A binder for this site has to satisfy two kinds of chemistry at once: helices that expose nonpolar side chains among charged ones, and a neighbouring strand and loop with polar groups to pair. The target is a polymerase nucleotidyl transferase domain-containing protein from Phaeodactylibacter, and the binder is a nanobody. All structures and outcomes here are computed rather than measured.

Target sequence: MEHSIFETNRTALQSICEKYRVSKLFAFGSVTTARFDYDKSDLDLMVELEHMPPIQKGEYLMAIWNELEQLFGRKVDLLTDQPIQNPYFRSEVFSTRQLIFDGQRKEVSC

Starting nanobody: DVQLQESGGGSVQAGGSLTLSCTASGLTFSYNLMGWYRQAPGKERELIATIDEDGPAHYKDSVQGRFIITRDNTGDNTKSTVTLQMNRLKPEDTAVYYCNTTQEPRIRFTWGQGTRVTVSS

This is the structural model for those sequences.
Amino acid sequence: MEHSIFETNRTALQSICEKYRVSKLFAFGSVTTARFDYDKSDLDLMVELEHMPPIQKGEYLMAIWNELEQLFGRKVDLLTDQPIQNPYFRSEVFSTRQLIFDGQRKEVSC
Amino acid sequence: DVQLQESGGGSVQAGGSLTLSCTASGLTFSYNLMGWYRQAPGKERELIATIDEDGPAHYKDSVQGRFIITRDNTGDNTKSTVTLQMNRLKPEDTAVYYCNTTQEPRIRFTWGQGTRVTVSS
């Protein structure tokens, strides 16, 4: 089930987010809807990191992406907090996104 | 999708220099960071240098002061060329070197074959 993919992996997901200093992690797109195909769908995530030097941020984003694909056993489309230029994609992201991890609470919320 | 081609690798003695080049095409955009990564035998791939579209460069401590990344974004927004000037090479710089880009907001890594650098003592 869609929300259970995050709950099933709660401890590991929380560990990844804490290790790489994630301030917020969101899910968006099909994983937040009934259309999510557990066997085939890519997982759409958006990440915000704590402030850090650019080289460390780049390494952490690569590591997060790799570890999330390993954890969920599927392709992950990972977005950063940079502005989304395409207005239709931006609308989809912001209308569907759900908070999955909050670094202030160190808590997976789905 | 993004296509990456690294070149310029080879064998040198410690203290030598090499220049690596990377051409990225198929950039879909708007903002992208270009970076050089390396993977030594038995180690995980590490990011060693990045350069923004507007020019600030950043380096991992192990290469700071020895490596210089530069970028040419002339004309076409779908292509970029980056160069890594490697000076005062050490045996621990031996690795396969890869370039890649983060086409923010989207983070996705597709790796090319890389270019091998061997530094003998």
């Amino acid at each position: 089930m869609e929300h259970s993919i995050f709950e099933t992996n709660r401890t590991a997901l929380q560990s990844i987010c804490e290790k790489y200093r994630v301030s917020k992690l969101f899910a968006f797109g099909s994983v937040t809807t009934a259309r999510f195909d557990y066997d085939k769908s890519d997982l759409d995530l958006m990440v915000e990191l704590e402030h850090m030097p650019p080289i460390q941020k780049g390494e952490y984003l690569m590591a997060i992406w790799n570890e999330l694909e390993q954890l969920f056993g599927r392709k992950v489309d990972l977005l950063t907090d940079q502005p989304i230029q395409n207005p239709y994609f931006r609308s989809e992201v912001f209308s569907t996104r759900q908070l999955i991890f909050d670094g202030q609470r160190k808590e997976v919320s789905c | 999708d993004v296509q990456l081609q690294e070149s310029g690798g080879g064998s040198v003695q410690a203290g030598g220099s090499l220049t690596l080049s990377c051409t990225a095409s198929g950039l879909t955009f708007s903002y992208n960071l270009m970076g050089w990564y390396r993977q030594a035998p038995g180690k995980e791939r590490e990011l060693i240098a990045t350069i923004d579209e507007d020019g600030p460069a950043h380096y991992k401590d192990s290469v700071q002061g020895r490596f210089i990344i530069t970028r040419d974004n002339t004309g076409d927004n779908t292509k970029s060329t980056v160069t890594l000037q490697m000076n005062r090479l050490k045996p621990e710089d031996t690795a396969v070197y890869y370039c890649n880009t983060t086409q923010e907001p989207r983070i996705r890594f597709t790796w090319g074959q890389g270019t091998r650098v061997t530094v003998s003592s």

Numbering runs sequentially along each chain, without an antibody scheme. At the start, the binder's framework residues Tyr37, Leu47 and Trp111 lie against a target helix, while CDR3 makes backbone hydrogen bonds with target Leu78 and Thr80. Each round modifies the incumbent, the best design so far.

Round 1 changes His58 to Ile in CDR2, and predicted affinity falls sharply. The histidine rests against target Pro54, whereas the variant cannot be placed reliably on the target. A branched, wholly nonpolar side chain may suit this spot poorly, but there is no dependable structure to show why.

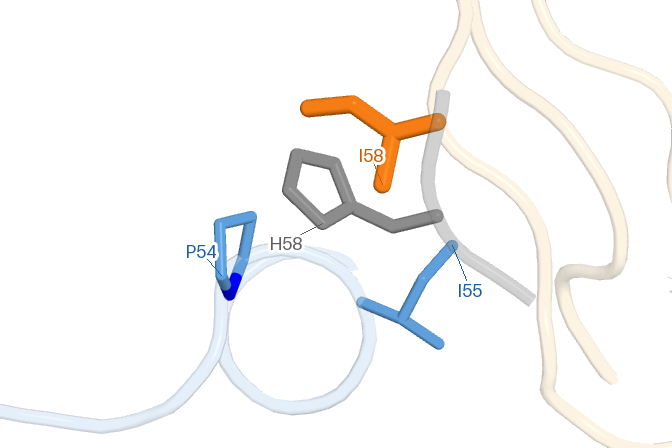
His58 to Ile, with the old side chain in gray, the new one in orange and target Pro54 and Ile55 in blue. Only one of the repeated predictions is pictured each time, with dashes for its possible hydrogen bonds; the description keeps to bonds found in a majority of the models.

Round 2 takes Arg108 to His in CDR3, and the design is level by the score. Arginine forms a salt bridge with target Asp77 but also sits near the positive Lys75. Histidine gives up both and leans on target Trp65, so the gains and losses plausibly cancel. Arg108 stays.

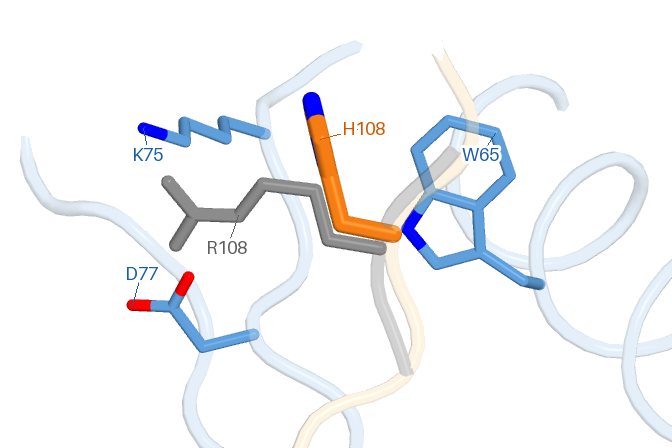
Arg108 to His, with target Trp65, Lys75 and Asp77.

In round 3, Tyr59 to Trp in CDR2 gives what is expected to be a weaker binder. Tyrosine only grazes target Ile55, and the variant has no trustworthy binding mode. The larger ring may be hard to accommodate, though so slight a contact explains little.

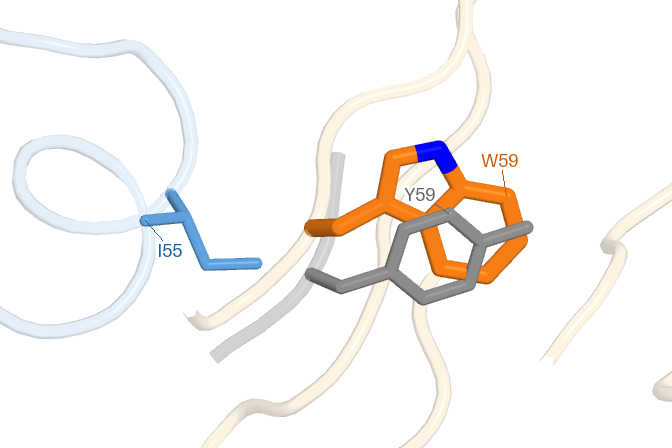
Tyr59 to Trp, beside target Ile55.

Round 4, Glu104 to Tyr in CDR3, leaves predicted affinity about the same. Glutamate hydrogen-bonds to target Thr80 and Gln82, while tyrosine simply lies against them, and binder Pro105 loses contact with target Leu79. Ring packing seems to compensate for the lost bonds and no more, and the substitution is dropped.

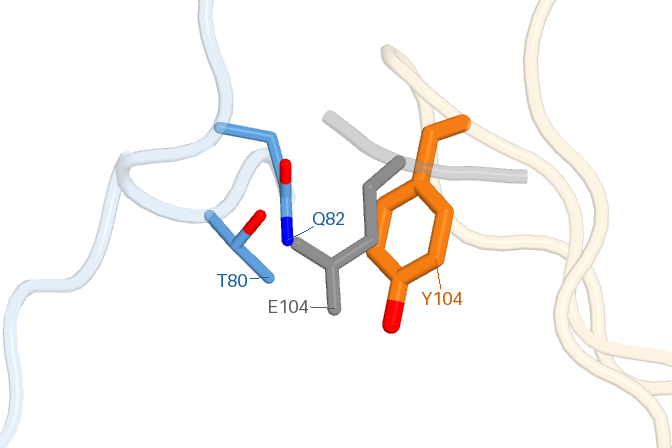
Glu104 to Tyr, with target Thr80 and Gln82.

Round 5 changes Thr50 to His in CDR2, and the result is inferior by the score. Threonine just reaches target Ile55; with histidine, the modelled complex becomes uncertain. Limited room is one possible cause. The starting design remains the incumbent.

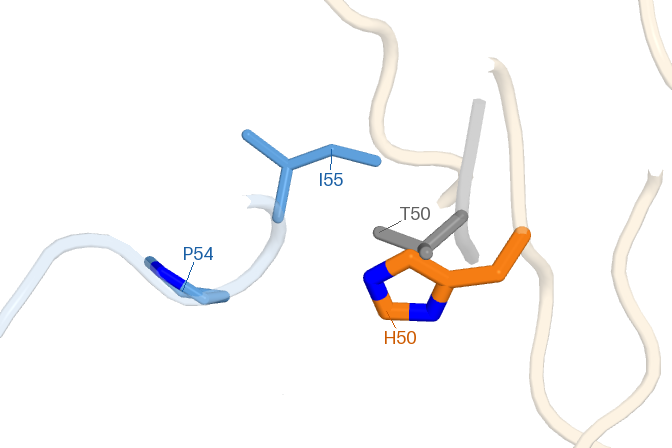
Thr50 to His, near target Pro54 and Ile55.

Round 6 changes His58 to Asp, and predicted affinity rises. Aspartate keeps the contact with target Pro54, adds packing against Ile55 and hydrogen-bonds to the Ile55 backbone. These residues begin a helix, where free backbone NH groups welcome a small, negative acceptor. That could explain the gain, and isoleucine could make no such bond.

Elsewhere, binder Thr50 settles onto target Pro54 and Ile55, and binder Gln103 onto target Leu61, while binder Glu104 and Pro105 lose their packing against target Gln82 and Leu79, respectively. Asp58 is carried forward.

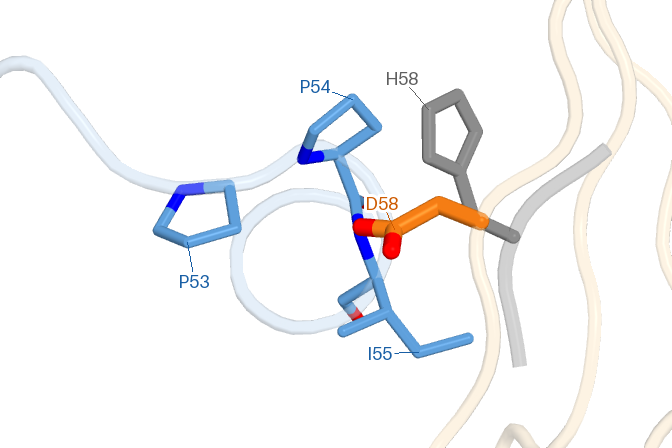
His58 to Asp, with target Pro53, Pro54 and Ile55.

With Pro105 to Asn in CDR3, the round 7 design is expected to be a weaker binder. Asparagine preserves the backbone pairing with target Thr80 and adds hydrogen bonds to the backbone of target Gln82 and Pro83. However, the packing that binder Thr50 and Gln103 have just acquired disappears. Extra polar bonds apparently do not repay that loss, or the loss of a ring at this position. Pro105 stays.

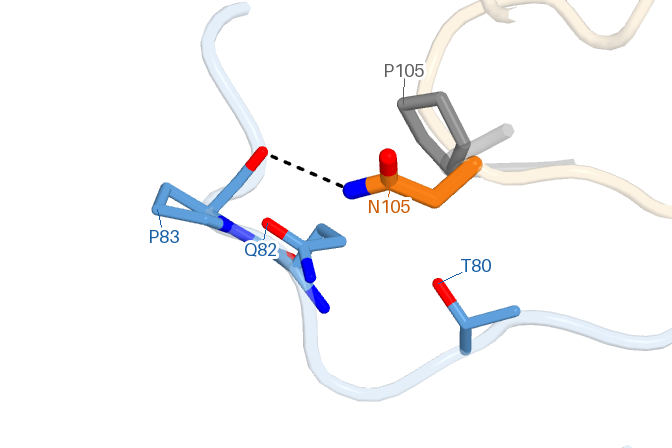
Pro105 to Asn, with target Thr80, Gln82 and Pro83.

Round 8 combines Thr102 to Pro, Gln103 to Arg and Ile107 to Arg in CDR3, and is far inferior by the score. In the incumbent, Thr102 skims target Gly58 and Leu61, Gln103 hydrogen-bonds to target Lys57, and Ile107 sits on target Leu61 and Thr80. The variant yields no credible complex. Proline may distort the loop, one arginine may repel the lysine, and the other may bring charge onto a nonpolar surface, but these effects cannot be separated.

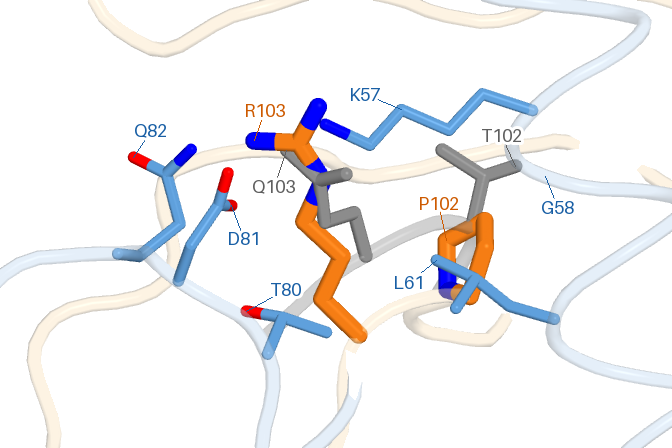
Gln103 to Arg and Thr102 to Pro, with target Lys57, Gly58, Leu61, Thr80, Asp81 and Gln82.

Round 9 takes Glu104 to Asn, which is superior by the score. Both residues hydrogen-bond through their backbone to target Thr80, and binder Gln103 loses its packing against target Thr80 and Gln82. The contacts do not explain the gain, and neither does charge removal alone, since tyrosine made no difference earlier. Asn104 joins the incumbent.

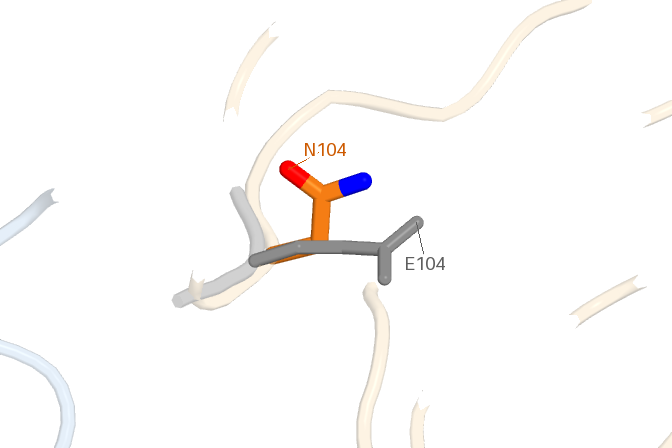
Glu104 to Asn, with no target residue close enough to be drawn.

In round 10, Leu33 to Phe in CDR1 leaves predicted affinity essentially unchanged. Leucine has no consistent partner, and phenylalanine only brushes target Gln82. Binder Arg108 loses both a salt bridge to target Asp42 and an unfavorable approach to target Lys75, which may offset each other. Leu33 is retained.

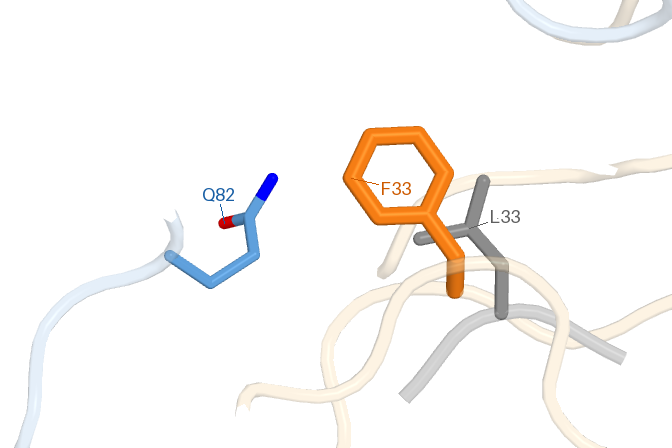
Leu33 to Phe, with target Gln82.

Round 11 brings together Gln103 to Glu, Asn104 to Thr and Arg106 to Gln, and roughly ties the incumbent by the score. Glu103 gains a salt bridge to target Lys57 and a hydrogen bond to target Gln82, but approaches the target's negative Asp81. Thr104 keeps the backbone bond to target Thr80. Gln106 trades the salt bridge with target Asp77 for a hydrogen bond, and binder Leu47 loses packing against target Glu59. The exchanges may balance out, and none is kept.

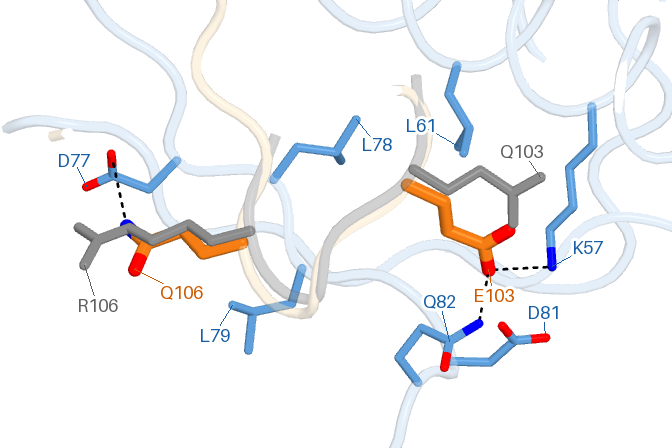
Gln103 to Glu and Arg106 to Gln, with target residues including Lys57, Asp77, Asp81 and Gln82.

Round 12 combines Glu53 to Ser, Gln103 to Asp and Pro105 to Tyr, and the design is expected to be a stronger binder. Position 53, in CDR2, has no lasting target contact before or after. Asp103 forms a salt bridge with target Lys57 and a hydrogen bond with target Gln82, again near target Asp81. Tyr105 keeps proline's contacts with target Thr80 and Gln82 and extends onto target Ile84 and Phe89. Binder Arg108 loses the same two charge contacts as in round 10.

The new nonpolar packing is an appealing explanation, because a similar salt bridge came with no net gain in round 11, but no substitution is isolated. All three are carried forward.

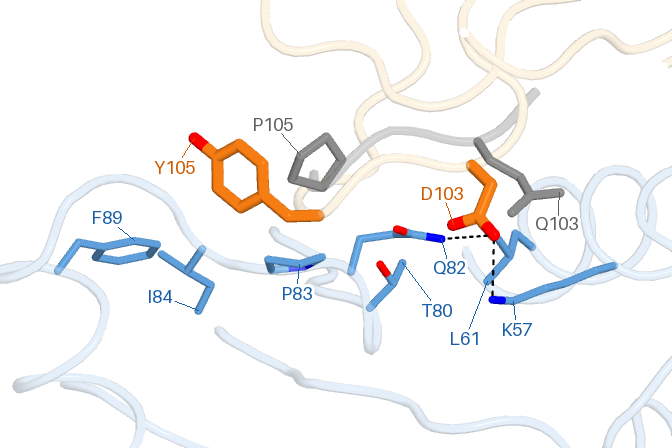
Gln103 to Asp and Pro105 to Tyr, with target residues including Lys57, Gln82, Ile84 and Phe89.

Round 13 changes Leu33 to Phe, Asp52 to Leu and Thr102 to Leu, one in each CDR, and predicted affinity falls steeply. The original residues make marginal contact at most. Now Phe33 meets target Gly58, Leu102 meets target Leu61, and Leu52 grazes target Pro54. Meanwhile, binder Asp103 loses its hold on target Lys57, and binder Leu47 its backbone hydrogen bond to target Glu59. The added bulk may displace better interactions, though the blame cannot be apportioned.

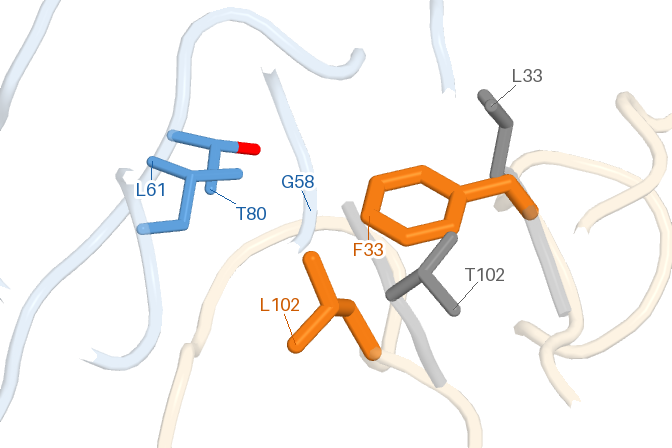
Thr102 to Leu and Leu33 to Phe, with the old binder laid onto the new pose beside target Gly58, Leu61 and Thr80.

Round 14, Ile107 to Gly, is inferior by the score. Isoleucine nestles among target Leu61, Trp65, Leu78 and Thr80 and pairs its backbone with Leu78. Glycine makes only a backbone hydrogen bond to target Asp77. The binder shifts, moving its Tyr105 onto target Leu61 and Met62 and breaking the bridge from its Asp103 to target Lys57. This suggests that Ile107, which stays, holds the loop in register.

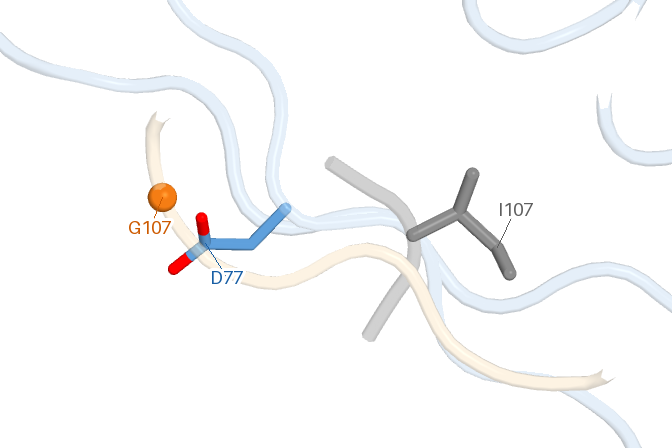
Ile107 to Gly, with the old binder laid onto the new pose beside target Asp77.

In round 15, Asn32 to Val in CDR1 has no clear effect on predicted affinity. Neither side chain engages the target steadily, which fits the result, and the incumbent stands.

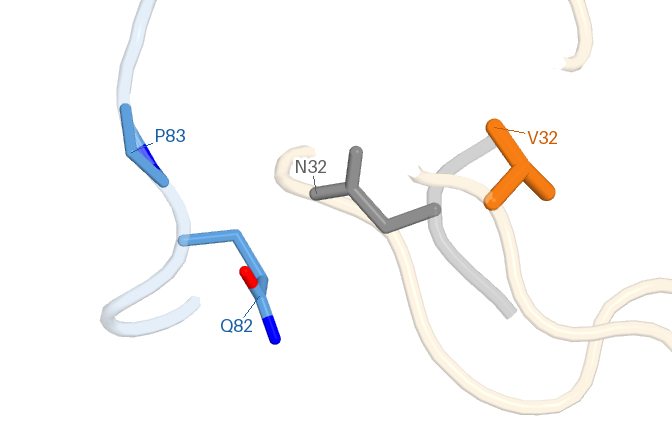
Asn32 to Val, with target Gln82 and Pro83.

Round 16 takes Asp52 to Leu alone, and predicted affinity falls. Neither residue has a stable target contact, so the interface offers no explanation; an effect on the shape of CDR2 is possible. The substitution may account for part of the larger fall in round 13, and Asp52 stays.

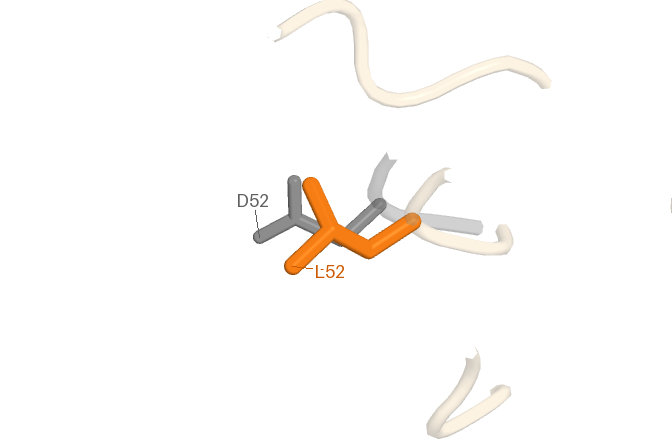
Asp52 to Leu, with no target residue near enough to be drawn.

The best design overall comes from round 12 and carries Glu53 to Ser, His58 to Asp, Gln103 to Asp, Glu104 to Asn and Pro105 to Tyr. It is far superior to the start by the score, and its interface is predicted with confidence.

Final nanobody: DVQLQESGGGSVQAGGSLTLSCTASGLTFSYNLMGWYRQAPGKERELIATIDSDGPADYKDSVQGRFIITRDNTGDNTKSTVTLQMNRLKPEDTAVYYCNTTDNYRIRFTWGQGTRVTVSS

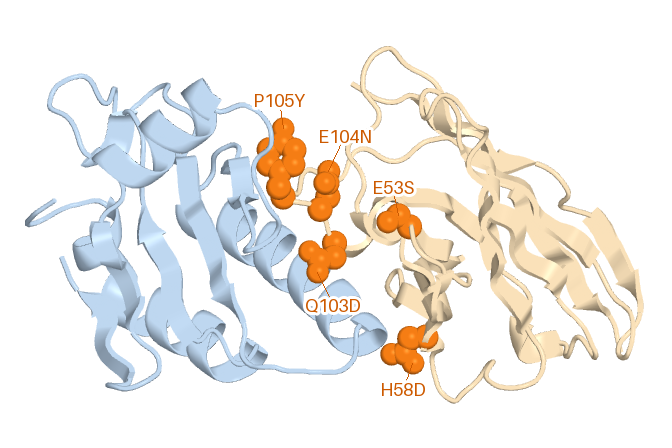
The whole final complex, with the target in pale blue, the binder in pale orange and the side chains that differ from the start as orange spheres.

The predictions favor a binder that covers the target helix with nonpolar side chains: Tyr37, Phe109 and Trp111 around target Met62, Leu47 against target Ile55 and Gly58, and a substantial aliphatic residue at 107 between target Leu61, Trp65 and Leu78. They also favor a small acceptor, Asp58, at the start of that helix, and a CDR3 backbone paired with target Leu78 and Thr80. Asn is preferred to Glu at 104, for unclear reasons. The best combination puts an acid at 103 opposite target Lys57 and an aromatic ring at 105 over target Ile84 and Phe89, with Arg106 facing target Asp77.

Binder positions 32, 33 and 108 tolerate the single substitutions tried. The predictions disfavor Ile at 58, His at 50, Trp at 59, Leu at 52, Asn at 105 and Gly at 107. They also argue against combining Pro102 with arginines at 103 and 107, and against added bulk that gains nonpolar contact at the expense of established polar bonds.